Mutating a minibinder against the AMMECR1 domain of CA_C1420

The starting design is a 64-residue minibinder with three helices and a C-terminal loop. It rests its second helix, third helix and loop on the AMMECR1 domain of protein CA_C1420 from Clostridium acetobutylicum. All structures and binding outcomes here are computed predictions, not measurements.

Target sequence: QEKDPYVKLARESLTQYLTTGEAIEEIPDYVTEEMRDLKRGVFVSLKKFGDLRGCIGTIFPVTDNIAEEIIRNAIEAGLNDPRFYEVGKDELVDIDFSVDVLDEPESATREELDPKKYGVIVTHGRKKGLLLPNLEGVNTVEEQLEIALEKADIDSHEDYTIEKFMVTRHKES

Starting binder: SDEEFMRRLRELAEELEREVTEELFRELVELIREIFAESDSREVRREGLRLYERFSGGRFANGR

Predicted starting complex, target first:
């Protein structure tokens, strides 16, 4: 089956790292022009039997393009998500990969939010919290903001700013 | 204990505030893994992830 190049690259990145100890250095030929040319935040999500197994990403890109960001964040999601033990190479067959590419965030008011359509970023000083859109169990703006603020350790009574962003999701199946 | 986990997080956070090094960040990741394996405390888990996101150089751990 022809695979979406975003998730194909994510799987190849983690697979190569787990088998050889080295990250992909030469960008594969199947990588699209968009993936080579645009800088975007990227989240790589790993699910095993429907449950979260790892999910690490960047809001602001730390590499030169989407392809490099995917390569990096796939390894991070598999090996350096502190909520989980490292993914073993024998687990890969049971893992479903997805890649979320973030549009650039923009300032937003509470009235402009929609937890199914937009992710949110809340900021107070150096404290920053993020929640992706369309998460199970997050059905209201109030719920979305509460969770993001809790993650950032921002008191709801503090002055904080809100940004929203959309996500293009790529899934293996 | 949860009290001991919070103390260890606080001490490590103080070191990381002075200088972020790969060794110190790795220690943080290992401590958080220990916390998630041994504690059901929402407070301790939340604090661990907050420090991860603060000192990771722009990495975020997403999912409820």
């Amino acid at each position: 089956q022809e695979k979406d190049p975003y998730v194909k690259l994510a799987r190849e990145s983690l697979t190569q790292y787990l088998t050889t100890g080295e990250a992909i250095e030469e960008i594969p030929d199947y990588v699209t022009e968009e993936m080579r040319d645009l800088k975007r935040g990227v989240f790589v999500s790993l699910k095993k039997f429907g449950d979260l197994r790892g999910c690490i990403g960047t809001i602001f890109p730390v590499t030169d393009n989407i392809a490099e960001e995917i390569i990096r964040n796939a390894i991070e999601a598999g090996l350096n998500d502190p909520r989980f033990y490292e993914v073993g190479k024998d687990e890969l067959v049971d893992i479903d990969f997805s890649v979320d590419v973030l549009d650039e965030p923009e300032s937003a008011t509470r009235e402009e939010l929609d937890p199914k359509k937009y992710g949110v970023i809340v900021t107070h000083g150096r404290k920053k919290g993020l929640l992706l859109p369309n998460l199970e169990g997050v059905n209201t703006v109030e719920e979305q903001l509460e969770i993001a603020l809790e993650k950032a350790d921002i008191d709801s009574h503090e002055d904080y700013t809100i940004e929203k962003f959309m996500v293009t999701r790529h899934k293996e199946s | 204990s949860d009290e001991e986990f919070m103390r260890r997080l606080r001490e490590l956070a103080e070191e990381l505030e002075r200088e972020v090094t790969e060794e110190l960040f790795r220690e943080l990741v290992e401590l958080i893994r220990e916390i998630f394996a041994e504690s059901d405390s929402r407070e301790v888990r939340r604090e661990g992830l907050r420090l991860y996101e603060r000192f990771s150089g722009g990495r975020f751990a997403n999912g409820r």

On binder helix 2, Val29, Ile32 and Arg33 gather around target Pro82, and Phe36 lies against target Arg83. On helix 3, Arg46 and Arg50 form salt bridges with target Glu150 and Asp153. The loop makes backbone hydrogen bonds to target Cys55 and Gly57. Each step mutates the best binder so far, called the parent.

1. Arg33→Ile, Ala37→Tyr and Arg46→Lys are examined together, and the predicted result is a large loss of binding relative to the parent. Arg33 hydrogen-bonds to the backbone of target Leu79 and Phe84, Ala37 grazes target Tyr85, and Arg46 pairs with target Glu150. The variant has no reliable placement. Isoleucine cannot make those side-chain hydrogen bonds, which is a plausible cause, but the three effects cannot be separated.

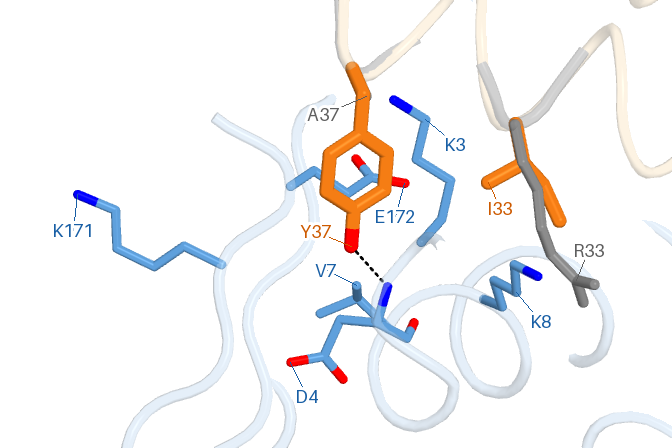
Arg33→Ile and Ala37→Tyr, with the old binder laid onto the new pose, old side chains in gray, new ones in orange, and target residues including Lys3, Val7 and Glu172 in blue. Dashes in these pictures mark polar contacts in a single prediction; the description keeps to bonds found in a majority of the models.

2. The binder with Ile32→Leu is a weaker predicted hit than the parent. Both isomers touch target Pro82. Elsewhere, some packing is gained, but Arg46 stops packing against target Glu150 and Ala61 loses its backbone hydrogen bond to target Lys151. Moving the side chain's branch point may alter how the binder seats.

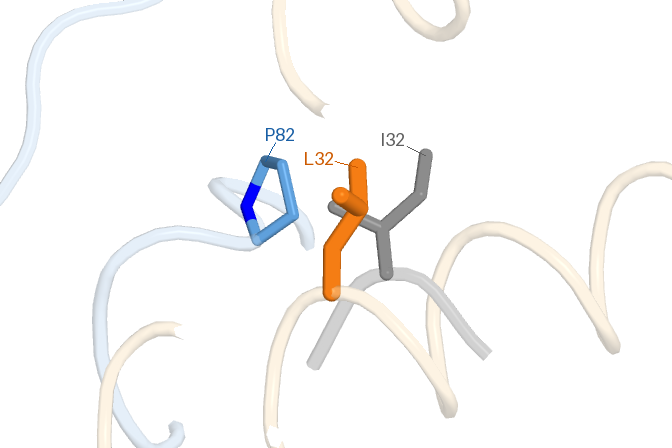
Ile32→Leu beside target Pro82.

3. If the binder acquires Arg33→Leu, Tyr52→Val and Phe60→Ser, the complex is expected to be far less stable. In the parent, Tyr52 covers target Ile56 and Pro82, and Phe60 covers target Phe43 and Ile59. No dependable binding mode emerges for the variant. Shrinking both aromatics while removing Arg33's hydrogen bonds probably strips away too much interface.

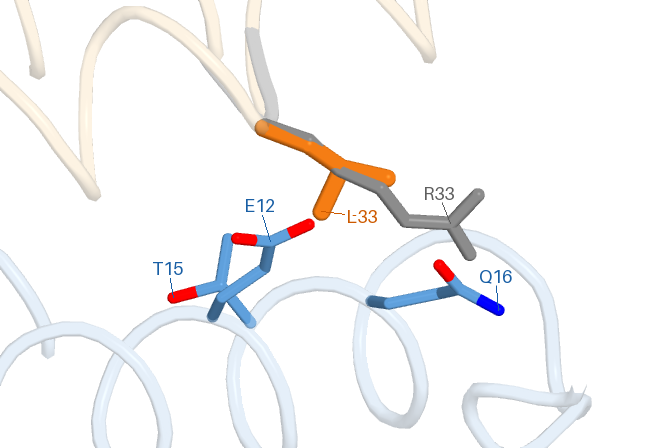
Arg33→Leu, with the old binder superimposed on the new pose near target Glu12, Thr15 and Gln16.

4. For Tyr52→Leu with Ala61→Ile, the computed result is a large loss against the parent. The ring spanning target Ile56 and Pro82 is removed, and a bulky, branched residue replaces the alanine whose backbone bonds to target Lys151. Either could hurt, and the pose is too uncertain to say which does.

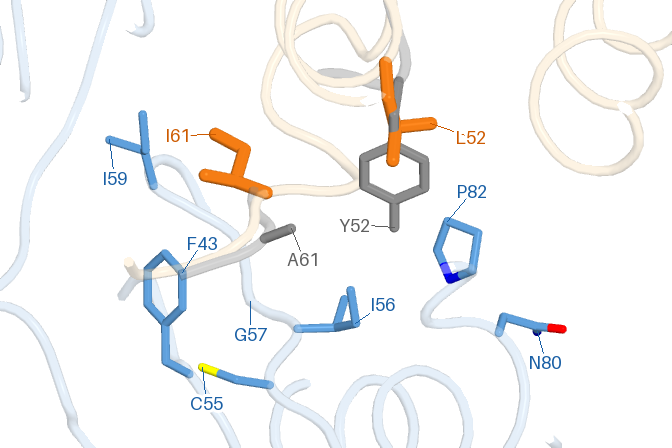
Ala61→Ile and Tyr52→Leu with target Phe43, Cys55, Ile56 and Pro82.

5. Phe36→Tyr, Gly58→Phe and Arg59→Gln give a weaker modelled hit than the parent. Tyr36 keeps the contact with target Arg83, but the pose moves. Phe58 takes over Arg59's place against target Ile56, Arg72 and Glu76, with no charge to replace its salt bridge to Glu76. Gln59 takes up Phe60's contacts with target Phe43, Gly57 and Ile59. The loop appears to slip by one residue, which may be the cost.

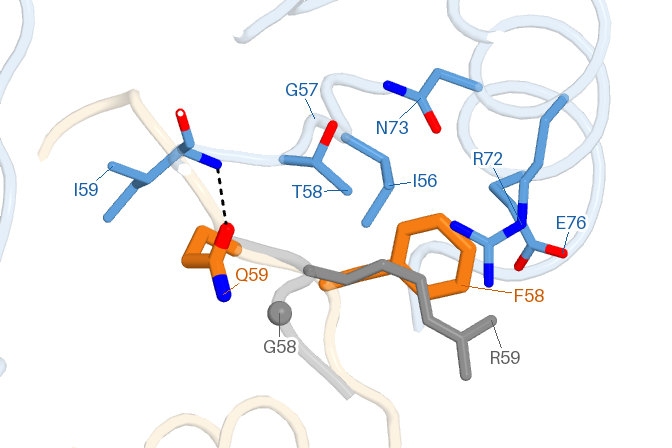
Arg59→Gln and Gly58→Phe among target Ile56, Ile59, Arg72 and Glu76.

6. With Gly58→Tyr alone, the complex is predicted to be less stable. Gly58 only brushes target Gly57, Thr58 and Ile59, and the tyrosine variant cannot be placed with confidence. Both aromatics tried here appear in losing designs, suggesting that the loop benefits from glycine's small size or backbone freedom.

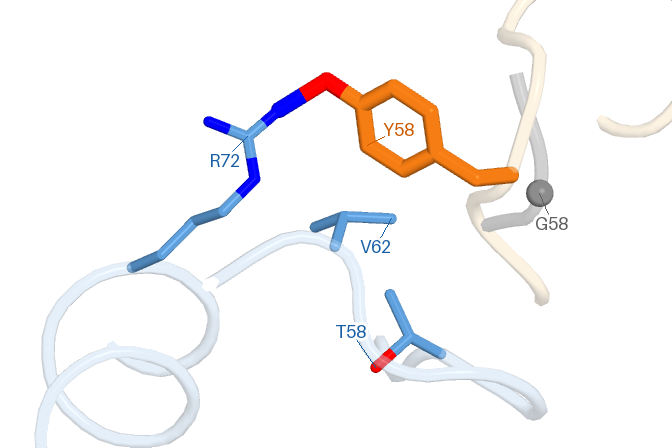
Gly58→Tyr near target Thr58, Val62 and Arg72.

7. Tyr52→Phe and Asn62→Asp are examined next, and the result is a predicted gain in binding over the parent. Phe52 still covers target Ile56 and Pro82, so the hydroxyl looks dispensable. Asp62 keeps asparagine's contacts and adds a salt bridge to target Lys151 and a hydrogen bond to the backbone of target Leu132, although Arg50's bridge to target Asp153 drops out. The new charge pair is an attractive explanation, but neither mutation is tested alone. Both carry forward.

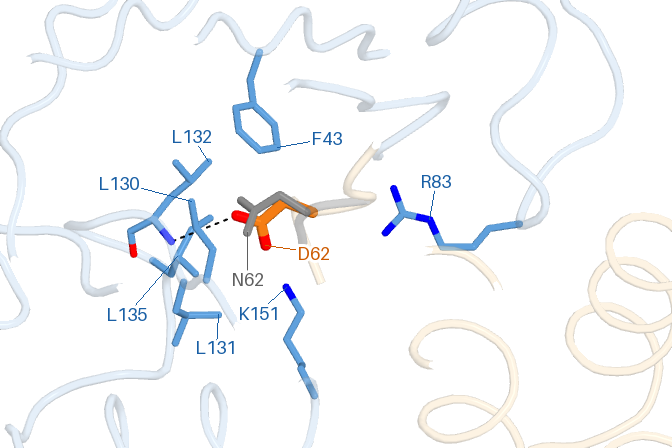
Asn62→Asp with target Phe43, Arg83, Leu132 and Lys151.

8. The binder with Val29→Ile and Ala61→Pro is a stronger predicted hit. Val29 only skims target Pro82 in this parent, whereas the larger isoleucine rests firmly on it. Pro61, like the parent's alanine, makes only light contacts, though it may stiffen the loop in a useful shape. Arg33 gains packing against target Phe84, and Asp62 loses its hydrogen bond to target Leu132. Both mutations are kept, with the credit unresolved.

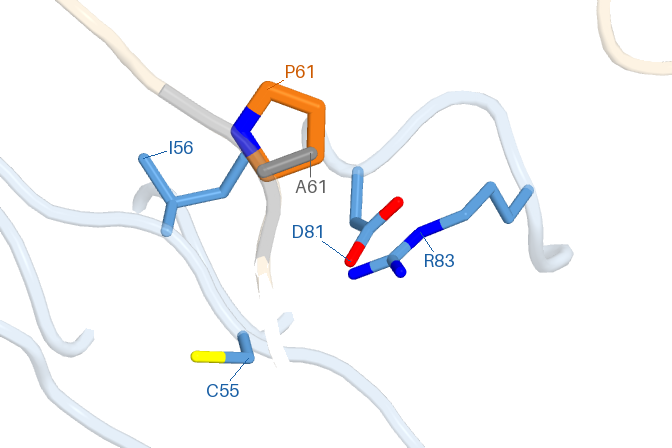
Ala61→Pro near target Cys55, Ile56, Asp81 and Arg83.

9. If the binder takes on Phe36→Tyr and Arg59→Leu, the modelled complex is far less stable. Tyr36 stays on target Arg83, but Leu59 leaves arginine's site by target Glu76 and displaces Phe60 from target Phe43. In the shifted pose, Arg42 replaces Arg46 as the partner of target Glu150. This resembles the slip in step 5.

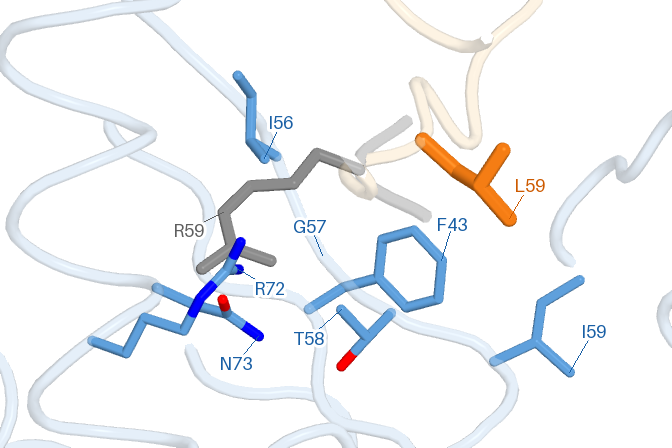
Arg59→Leu with target Phe43, Ile56, Gly57 and Ile59.

10. For Arg59→Leu by itself, the result is a large loss of predicted binding. Leu59 again moves to target Phe43 and Ile59, and Ile29 comes off target Pro82. This mutation is therefore enough to disrupt this parent, perhaps because leucine, with no salt bridge to hold it, competes for the neighboring hydrophobic site.

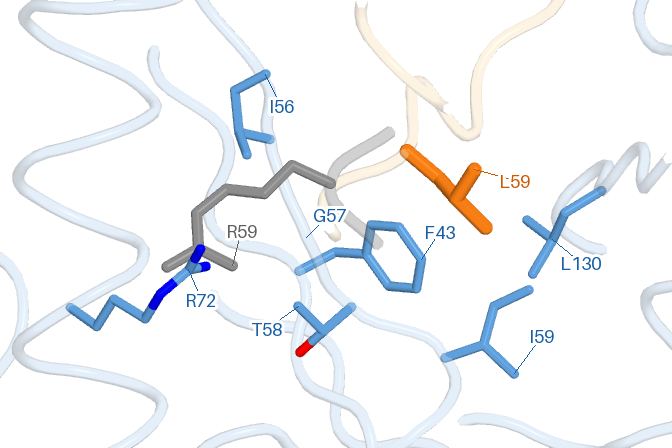
Arg59→Leu with target Phe43, Ile59, Arg72 and Leu130.

11. Arg46→Met, Arg59→Leu and Phe60→Ile together make a stronger computed hit than the parent. Leu59 now stays against target Ile56 and Glu76, while Ile60 keeps phenylalanine's packing and its backbone bond to target Gly57. Met46 lies along target Glu150 and Lys151, and Arg42 supplies the salt bridge to that glutamate. Leucine's effect thus depends on its companions. The strand-favoring Ile60 may hold the loop in register, but Met46 could matter too. All three enter the parent.

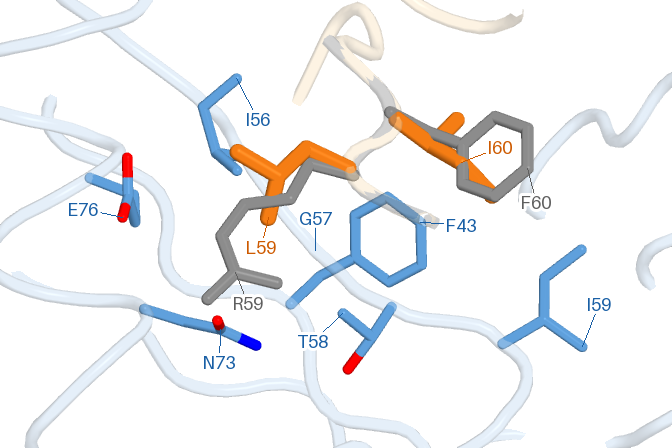
Arg59→Leu and Phe60→Ile against target Phe43, Ile56, Ile59 and Glu76.

12. With Phe36→Tyr alone, the complex is expected to be more stable. Either ring lies against target Arg83, a common aromatic–arginine pairing, and the contacts do not explain tyrosine's advantage. The mutation is kept, and its gain suggests that the losses in steps 5 and 9 come from the loop changes.

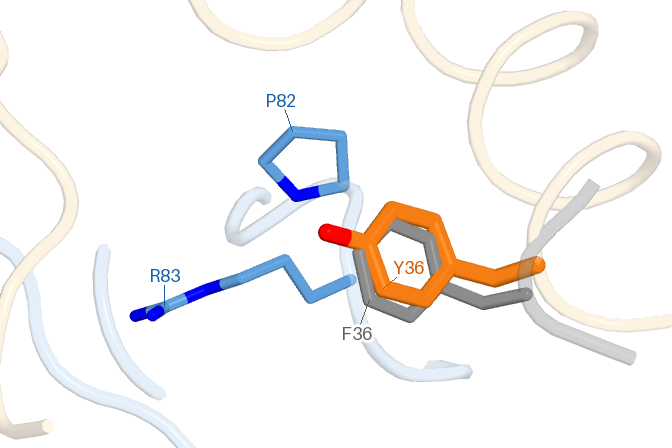
Phe36→Tyr beside target Pro82 and Arg83.

13. Met6→Arg is examined, and predicted binding shows a gain over the parent. Neither residue, on helix 1, has any lasting contact with the target, so the interface offers no explanation. Arg6 carries forward.

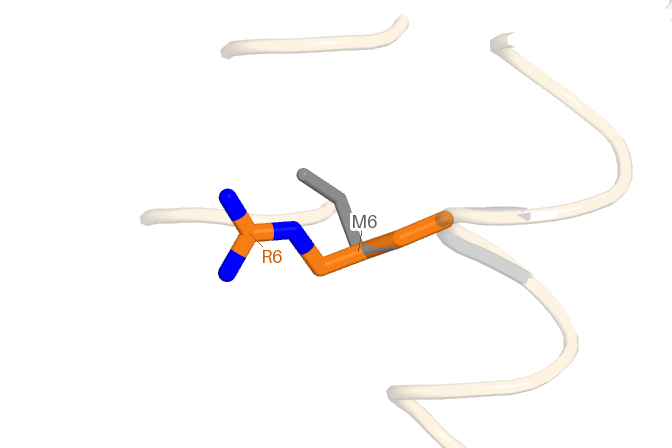
Met6→Arg, with no target residue near enough to draw.

14. The binder with Leu49→Tyr and Arg50→Glu is a far weaker predicted hit. Tyr49 touches target Arg83 as leucine does. In this parent, Arg50 bridges to target Asp153 and hydrogen-bonds to the backbone of target Glu150, whereas Glu50 pairs with target Arg126. Arg33 also loses its hold on target Leu79 and Pro82. Reversing a charge beside an acidic patch is a likely problem, though tyrosine's bulk may contribute. Neither is kept.

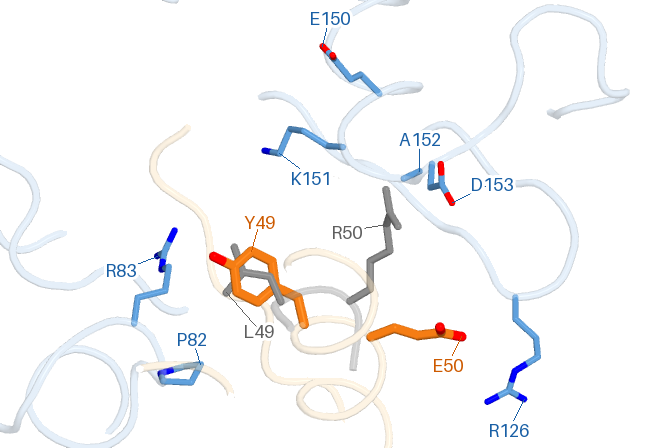
Arg50→Glu and Leu49→Tyr with target Arg83, Arg126, Glu150 and Asp153.

The best design comes from step 13 and is predicted to bind far better than the start. It carries Met6→Arg, Val29→Ile, Phe36→Tyr, Arg46→Met, Tyr52→Phe, Arg59→Leu, Phe60→Ile, Ala61→Pro and Asn62→Asp.

Final binder: SDEEFRRRLRELAEELEREVTEELFRELIELIREIYAESDSREVRMEGLRLFERFSGGLIPDGR

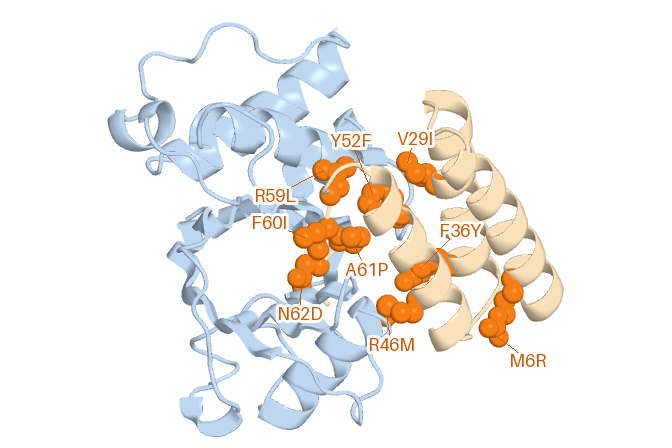
The whole final complex, with the target pale blue, the binder pale orange, and side chains that differ from the start as orange spheres.

So what does this target want? Around target Pro82 and Arg83, the predictions favor hydrophobic cover from binder Ile29, Ile32, Leu49 and Phe52, with tyrosine at 36 and Arg33 bonding to the target backbone. Facing target Glu150 and Asp153, they favor arginines at binder positions 42 and 50, with methionine fitting at 46. In the binder loop, they favor Gly58, aliphatic residues at 59 and 60, proline at 61, and an aspartate at 62 that pairs with target Lys151, all preserving the backbone bonds to target Cys55 and Gly57.

The predictions disfavor leucine at binder position 32, aromatics at 58, and Leu59 without its accompanying Met46 and Ile60. On the less direct evidence of combined mutations, they also argue against aliphatic replacements for Arg33, losing the ring at 52, and an acidic residue at 50.